Biochemist: How does a small protein grip a site that mixes exposed aromatic rings, an open strand edge and charges of both signs? The target is a dinitrogenase iron-molybdenum cofactor biosynthesis domain-containing protein from a Thermoproteota archaeon.

The target sequence is MVRLVIPISRPRGFFSEIASKPGEIRQLAVVELGDTGALEEIGFLDTSNIHPEFLSEVFLELEPDAVLANPLDENAVALMLENGVVALAGDCKTLKDVIRAYLSGSLVPIVPWSDYDLERPLN

The starting 67-residue minibinder is PIFSKDEFFAMADYVEENEELLRRVLQGDEDAIAEAEGNLGEDPFRMVVRLFLVKEGLIPEFKYRFN

The predicted pose of the binder on its target:
Amino acid sequence: MVRLVIPISRPRGFFSEIASKPGEIRQLAVVELGDTGALEEIGFLDTSNIHPEFLSEVFLELEPDAVLANPLDENAVALMLENGVVALAGDCKTLKDVIRAYLSGSLVPIVPWSDYDLERPLN
Amino acid sequence: PIFSKDEFFAMADYVEENEELLRRVLQGDEDAIAEAEGNLGEDPFRMVVRLFLVKEGLIPEFKYRFN
Repeated sequence: MVRLVIPISRPRGFFSEIASKPGEIRQLAVVELGDTGALEEIGFLDTSNIHPEFLSEVFLELEPDAVLANPLDENAVALMLENGVVALAGDCKTLKDVIRAYLSGSLVPIVPWSDYDLERPLN
Repeated sequence: PIFSKDEFFAMADYVEENEELLRRVLQGDEDAIAEAEGNLGEDPFRMVVRLFLVKEGLIPEFKYRFN
């Protein structure tokens, strides 16, 4: 079971717009994939009442395997990586496009220069 | 009803490609309803309308479950 968390700036379900900055985040899409990578569920968590400085804790509490890091600053990305969460990036505007990109393998992992080059791109 | 991932993406694509027709559906235009339901079938038509209502911001998003 794989959990992907995607930050949303404008909630419209599958047509939601992706946040590009921490202050734009209003919602988190929570995508569940089965052991074979089959898309099983898409859920939504409202975060519009959470100050941006606390959003990293919300991400980690969801226990994701990966997050879309487009709106995350360097400190938030570092925190994800320290906790074993893959930080992904992509040039996608909508939730539909992000999920399609993830399933096709076209999202790019953000890898810290110091430690994860020694070990590998993750498989 | 539960849809596959491919069916769900197809329904979402239909929403984006047929917004004018779906606006007529929401207004109760019987010709638009017959066309959309005829193109999709009863269950996909109902989901497409629901997806369009979310896209327009008229109802809140809902959890999607897949086959």

Structural biologist: Every structure and binding effect here is a model's prediction, not an experimental finding. Each mutant is built on the best design so far and compared with it.

Biochemist: What's the verdict on the binder substitutions F8I, E16F and K55W?

Structural biologist: Unfavorable: predicted binding is far weaker, with no reliable pose. Originally, F8 touches target F14, E16 and K55 touch target F15, and E16 forms a salt bridge with target K96. Phenylalanine cannot keep that charge pair, but any of the three could be responsible.

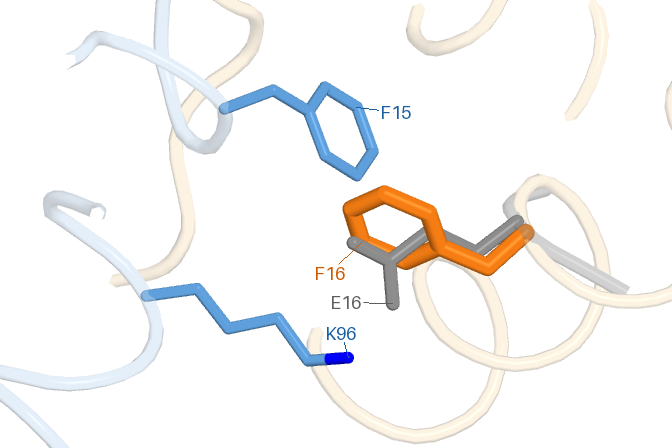
E16F overlaid on the earlier pose near target F15 and K96, with the old side chain gray, the new one orange and target residues blue. The close-ups each come from a single predicted structure, whose polar contacts are dashed; the description keeps to bonds found in a majority of the models.

Biochemist: Would binding suffer with K5Q?

Structural biologist: No, it is predicted to improve. In the first helix, lysine lies against target L39 and L103. Glutamine keeps the L39 contact and hydrogen-bonds to its backbone, while binder F9 picks up L103. The added bond plausibly helps, and Q5 carries forward.

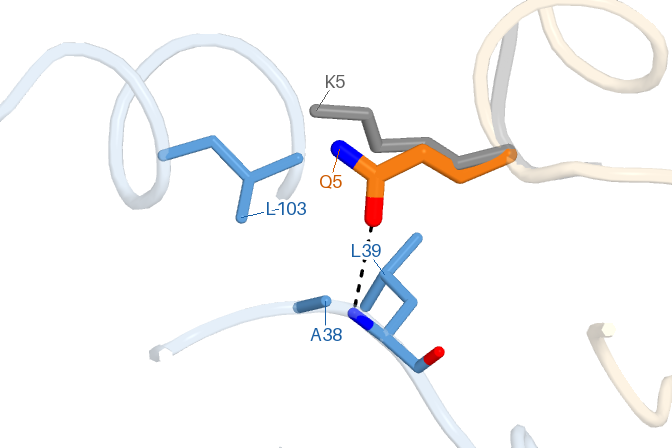
K5Q beside target A38, L39 and L103.

Biochemist: V15A, V54S, K63E and R65I: good idea or bad?

Structural biologist: Bad idea; predicted binding drops. K63 and R65 lose their salt bridges to target E41, and E63 puts a like charge beside it, a likely penalty. A15 also hardly reaches target F15, although S54 gains a hydrogen bond to the target R12 backbone.

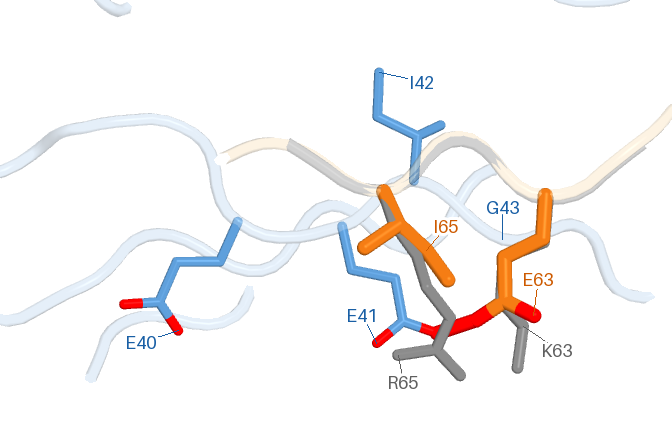
K63E and R65I near target E40, E41 and I42.

Biochemist: How would you categorise V54Q?

Structural biologist: Affinity-reducing, in the model. Valine, in the third helix, rests against target R12, whereas glutamine only grazes that loop. Binder E61 also loses contact with target G13, suggesting a looser fit.

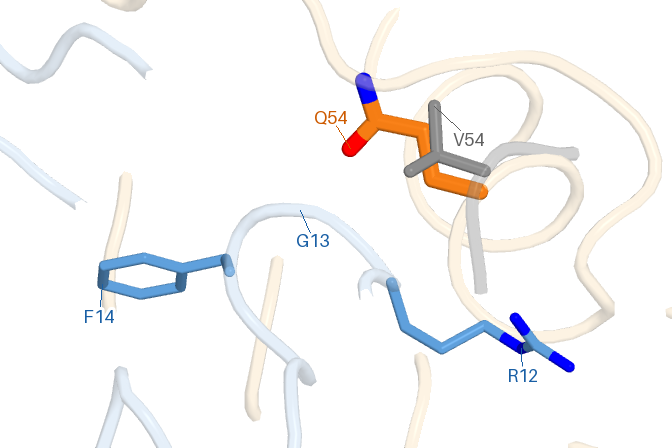
V54Q beside target R12, G13 and F14.

Biochemist: Describe the change in predicted affinity from R23K, V54Q and E61N.

Structural biologist: It holds about steady, so none is kept. Loop residue N61 preserves glutamate's hydrogen bond to target Q27, adds bonds to target S16 and the G13 backbone, and touches P11. That may offset the cost of Q54 and the loss of binder K55's backbone bond to target R12. Position 23 stays off the interface.

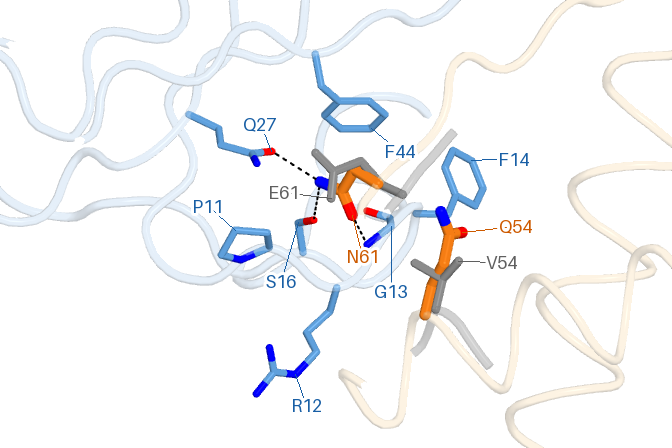
E61N and V54Q near target P11, G13, S16 and Q27.

Biochemist: What's the verdict on F66D?

Structural biologist: Unfavorable: much weaker predicted binding, and no dependable pose. F66, on the binder's strand, lies across target L39 through I42 and pairs its backbone with E40. Aspartate removes the ring and would bring negative charge toward target E40 and E41; both probably hurt.

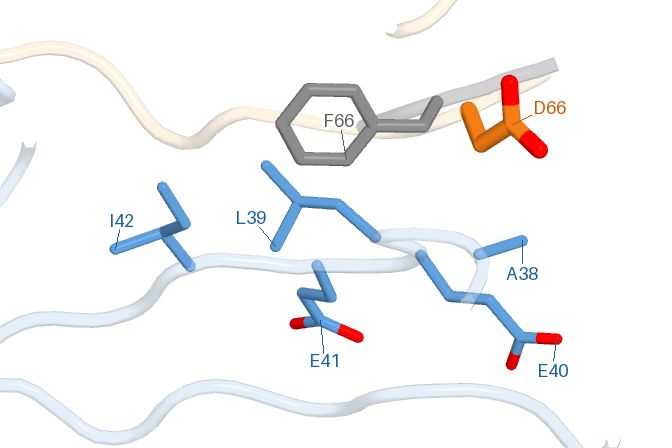
F66D beside target L39, E40, E41 and I42.

Biochemist: Would binding suffer with Q5K, E37F, N39R and E61N?

Structural biologist: Yes, severely, by prediction. K5 gives up the hydrogen bond to the target L39 backbone. N61 bonds to target G13 and Q27 but misses S16 this time. Binder positions 37 and 39 make no lasting target contact, so the size of the drop is only partly explained.

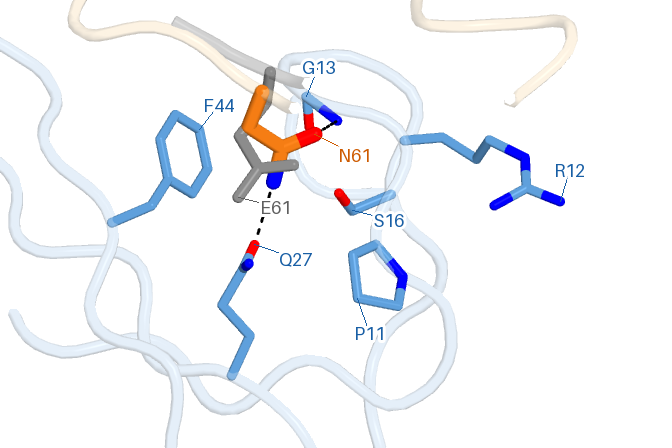
E61N near target G13, S16, Q27 and F44.

Biochemist: Are L26I, V54Q, E61N and R65L a good idea?

Structural biologist: Yes, predicted affinity rises, and all four carry forward. N61 again bonds to target G13, S16 and Q27, while Q54 touches G13. L65 trades the salt bridge with target E41 for simple packing. The same Q54 and N61 give no net gain alongside R23K, so L65 or the noncontacting I26 may contribute.

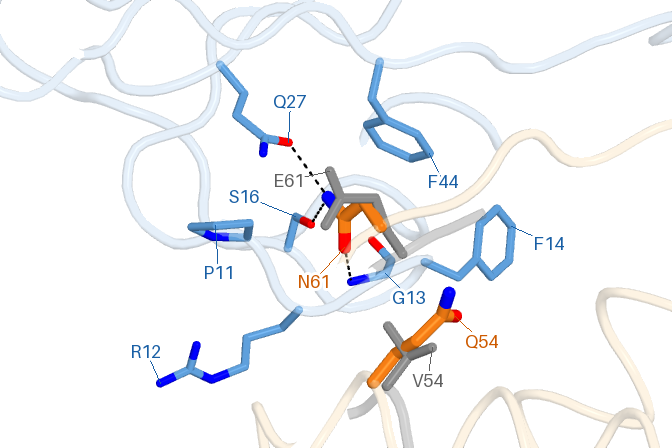
E61N and V54Q near target G13, S16, Q27 and F44.

Biochemist: Categorise F9M, A12E and L51T.

Structural biologist: Strongly affinity-reducing in the prediction, with no trustworthy pose. F9 normally sits among target F14, K96, I99, R100 and L103, and A12 nestles against F14 and F15. Losing the ring or pushing a carboxylate toward those aromatics could spoil the fit. L51 is peripheral, but T51 cannot be cleared.

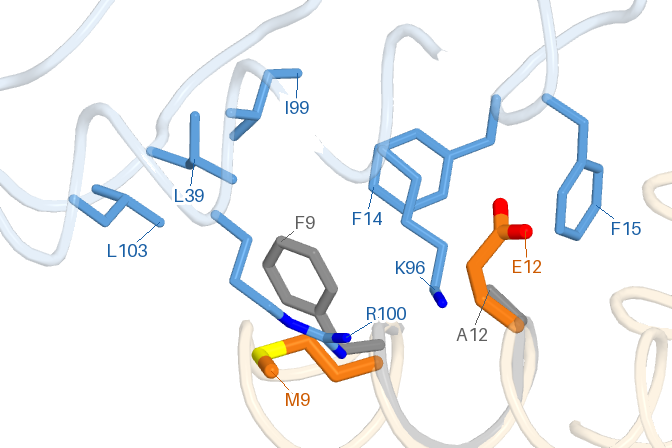
F9M and A12E overlaid on the earlier pose near target F14, F15, I99 and L103.

Biochemist: What does N61Q do to predicted affinity?

Structural biologist: It falls sharply. Glutamine still bonds to target G13 and Q27 but loses the S16 bond and P11 contact, and binder K55 regaining its backbone bond to target R12 does not compensate. With just one methylene added, side-chain length seems to matter here.

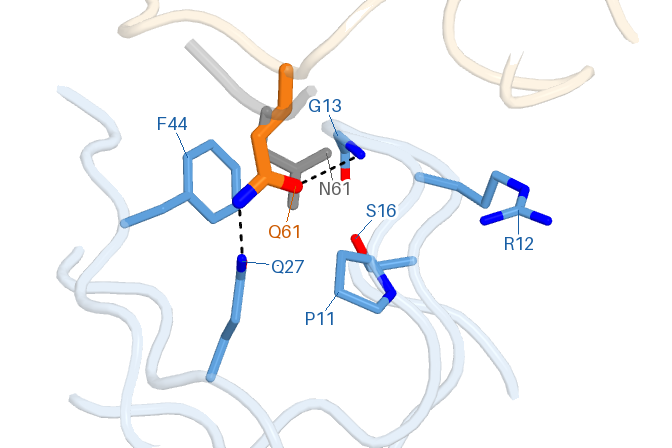
N61Q near target P11, G13, S16 and Q27.

Biochemist: Your verdict on L51I, F62W, K63H and F66H?

Structural biologist: Unfavorable: far weaker computed binding, and the model cannot place the binder with confidence. The histidines replace K63's salt-bridging amine at target E41 and F66's nonpolar ring along the target strand. Those are likelier culprits than changing the peripheral L51 and F62, though none is isolated.

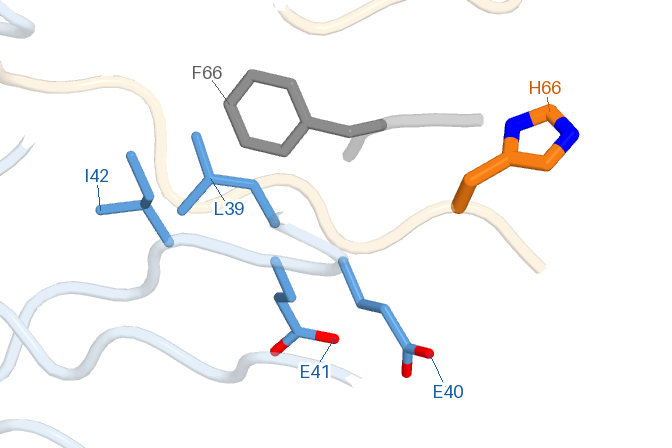
F66H overlaid on the earlier pose near target L39, E40, E41 and I42.

Biochemist: Would Q54Y, K55I, K63Y and L65R harm binding?

Structural biologist: Yes, predicted binding suffers greatly, and no convincing pose emerges. Q54 and K55 lie against target G13 and F15, where a large ring and a branched chain may fit poorly. K63's salt bridge would also go, and restoring arginine beside target E41 does not rescue the mutant.

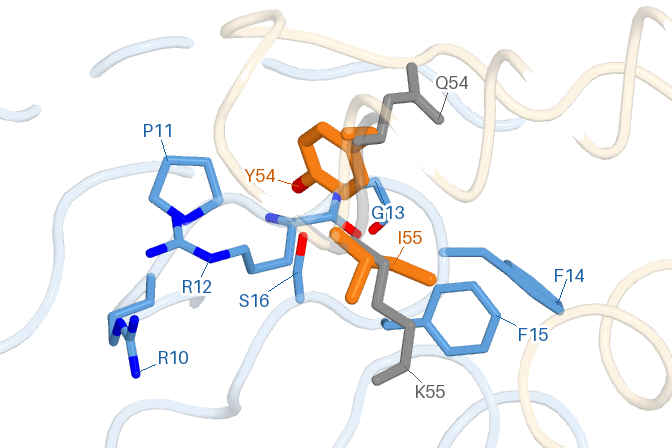
Q54Y and K55I overlaid on the earlier pose near target R12, G13 and F15.

Biochemist: Good or bad idea: E7T, N39E and R50K?

Structural biologist: Good idea; predicted affinity rises, and all three are kept. None of these binder positions holds a steady target contact before or after, so the contacts do not explain the gain.

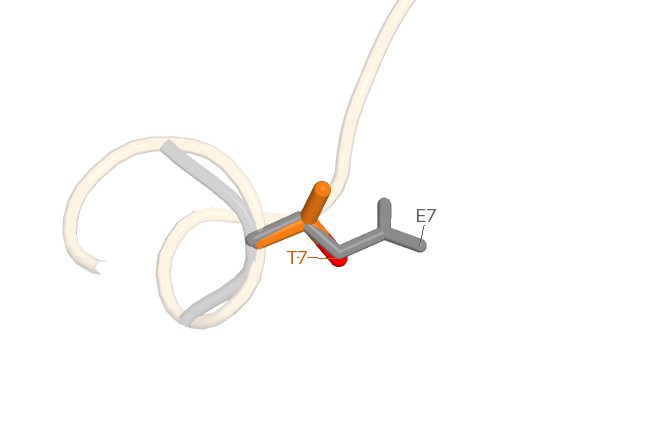
E7T, with no target residue close enough to be drawn.

Biochemist: Which category fits P1D?

Structural biologist: Affinity-neutral, as modelled. Neither proline nor aspartate engages the target from the binder's N-terminus, and P1 stays.

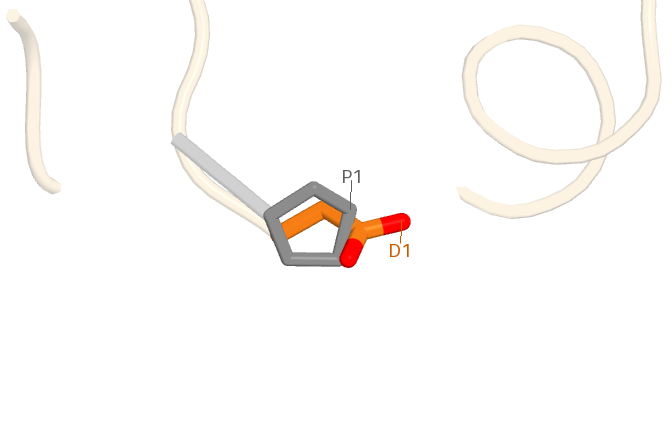
P1D, with no target residue near enough to show.

Biochemist: How does predicted affinity respond to K55W?

Structural biologist: It falls. Tryptophan touches target F15 just as lysine does, so the contacts give no clear reason. Perhaps a slender, flexible chain suits this spot better than a rigid ring.

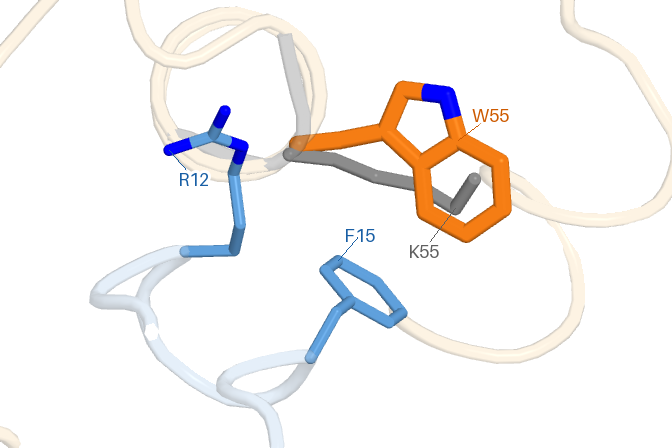
K55W beside target R12 and F15.

Biochemist: What's the verdict on A12L, E56Q and Y64L?

Structural biologist: Unfavorable: predicted binding is much weaker. On the binder's strand, L64 keeps the backbone pairing with target I42 and still touches F14, but loses tyrosine's hydrogen bond to the F14 backbone and its packing against G13, I42 and F44. L12 keeps alanine's partners, yet its bulk may explain why binder F9 leaves target F14 and D13 loses target K96. Position 56 remains marginal.

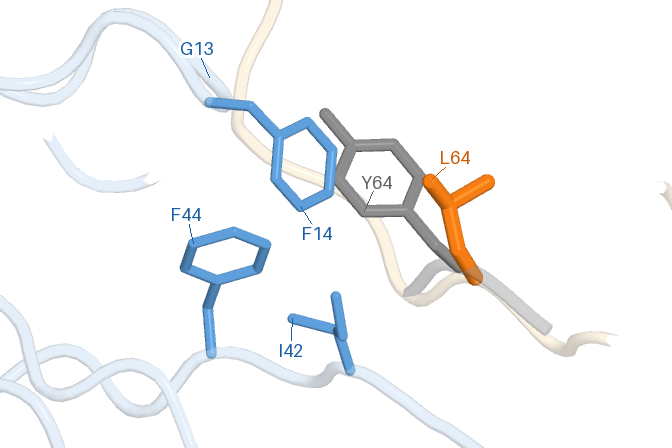
Y64L near target G13, F14, I42 and F44.

Biochemist: Would binding suffer with E16S, K55A and K63I?

Structural biologist: Yes, heavily, in the prediction. S16 reduces the binder's salt bridge with target K96 to a hydrogen bond and leaves target F15, while I63 abandons target E41 for I42. A55 still touches F15. New salt bridges from binder E19 and E56 to target R12 apparently cannot replace the lost ones.

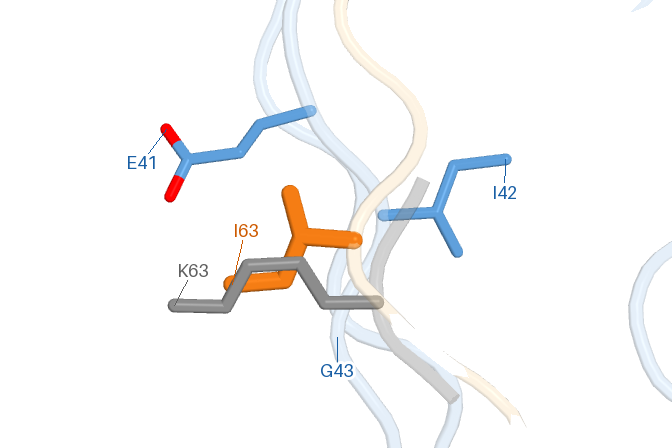
K63I near target E41, I42 and G43.

Biochemist: F9Y, L51H and G57E: good idea or bad?

Structural biologist: Bad idea; predicted binding drops steeply. Y9 touches target F14 and L39 but leaves the target helix bearing I99 and L103, perhaps because its hydroxyl fits poorly there. H51 meets target F14 while binder Y64 loses it, and E57's new salt bridge to target R10 is not enough.

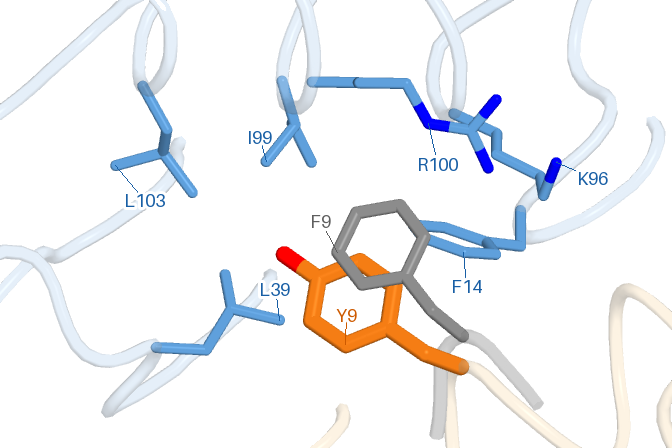
F9Y near target F14, L39, I99 and L103.

Biochemist: Which design comes out best overall?

Structural biologist: The one carrying K5Q, E7T, L26I, N39E, R50K, V54Q, E61N and R65L, with a confidently modelled interface and far stronger predicted binding than the start.

Its sequence is PIFSQDTFFAMADYVEENEELLRRVIQGDEDAIAEAEGELGEDPFRMVVKLFLQKEGLIPNFKYLFN

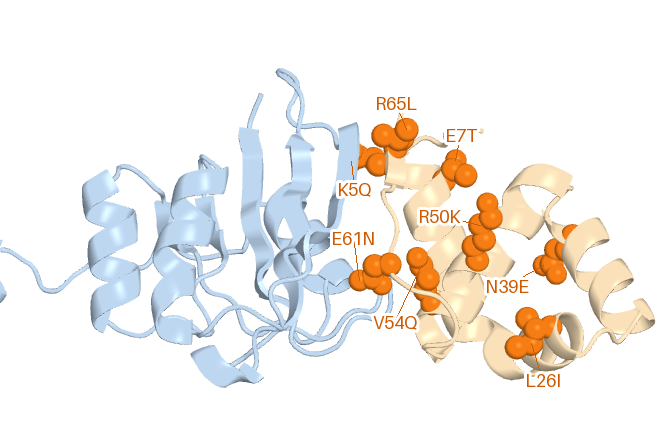
The whole final complex, with the target pale blue, the binder pale orange and side chains that differ from the start as orange spheres.

Biochemist: So what does this target want from a binder?

Structural biologist: The predictions favor nonpolar cover for target F14 and F15, from binder F8, F9, a small A12 and V15, with F9 also reaching the target helix. They favor aromatic Y64 and F66 on a strand paired with target I42 and E40. Around these, they favor amides of suitable length: Q5 for the target L39 backbone, and N61 for target G13, S16 and Q27. Charges are best matched, with binder D13 and E16 facing target K96, D13 also meeting R100, and K63 facing target E41.

The clearest things to avoid are aspartate at binder position 66, glutamine at 61, tryptophan at 55, and Q54 without its accompanying substitutions. Replacing F9 or Y64, enlarging A12, or removing the charge at 16 or 63 also looks costly, though that evidence comes only from combined substitutions.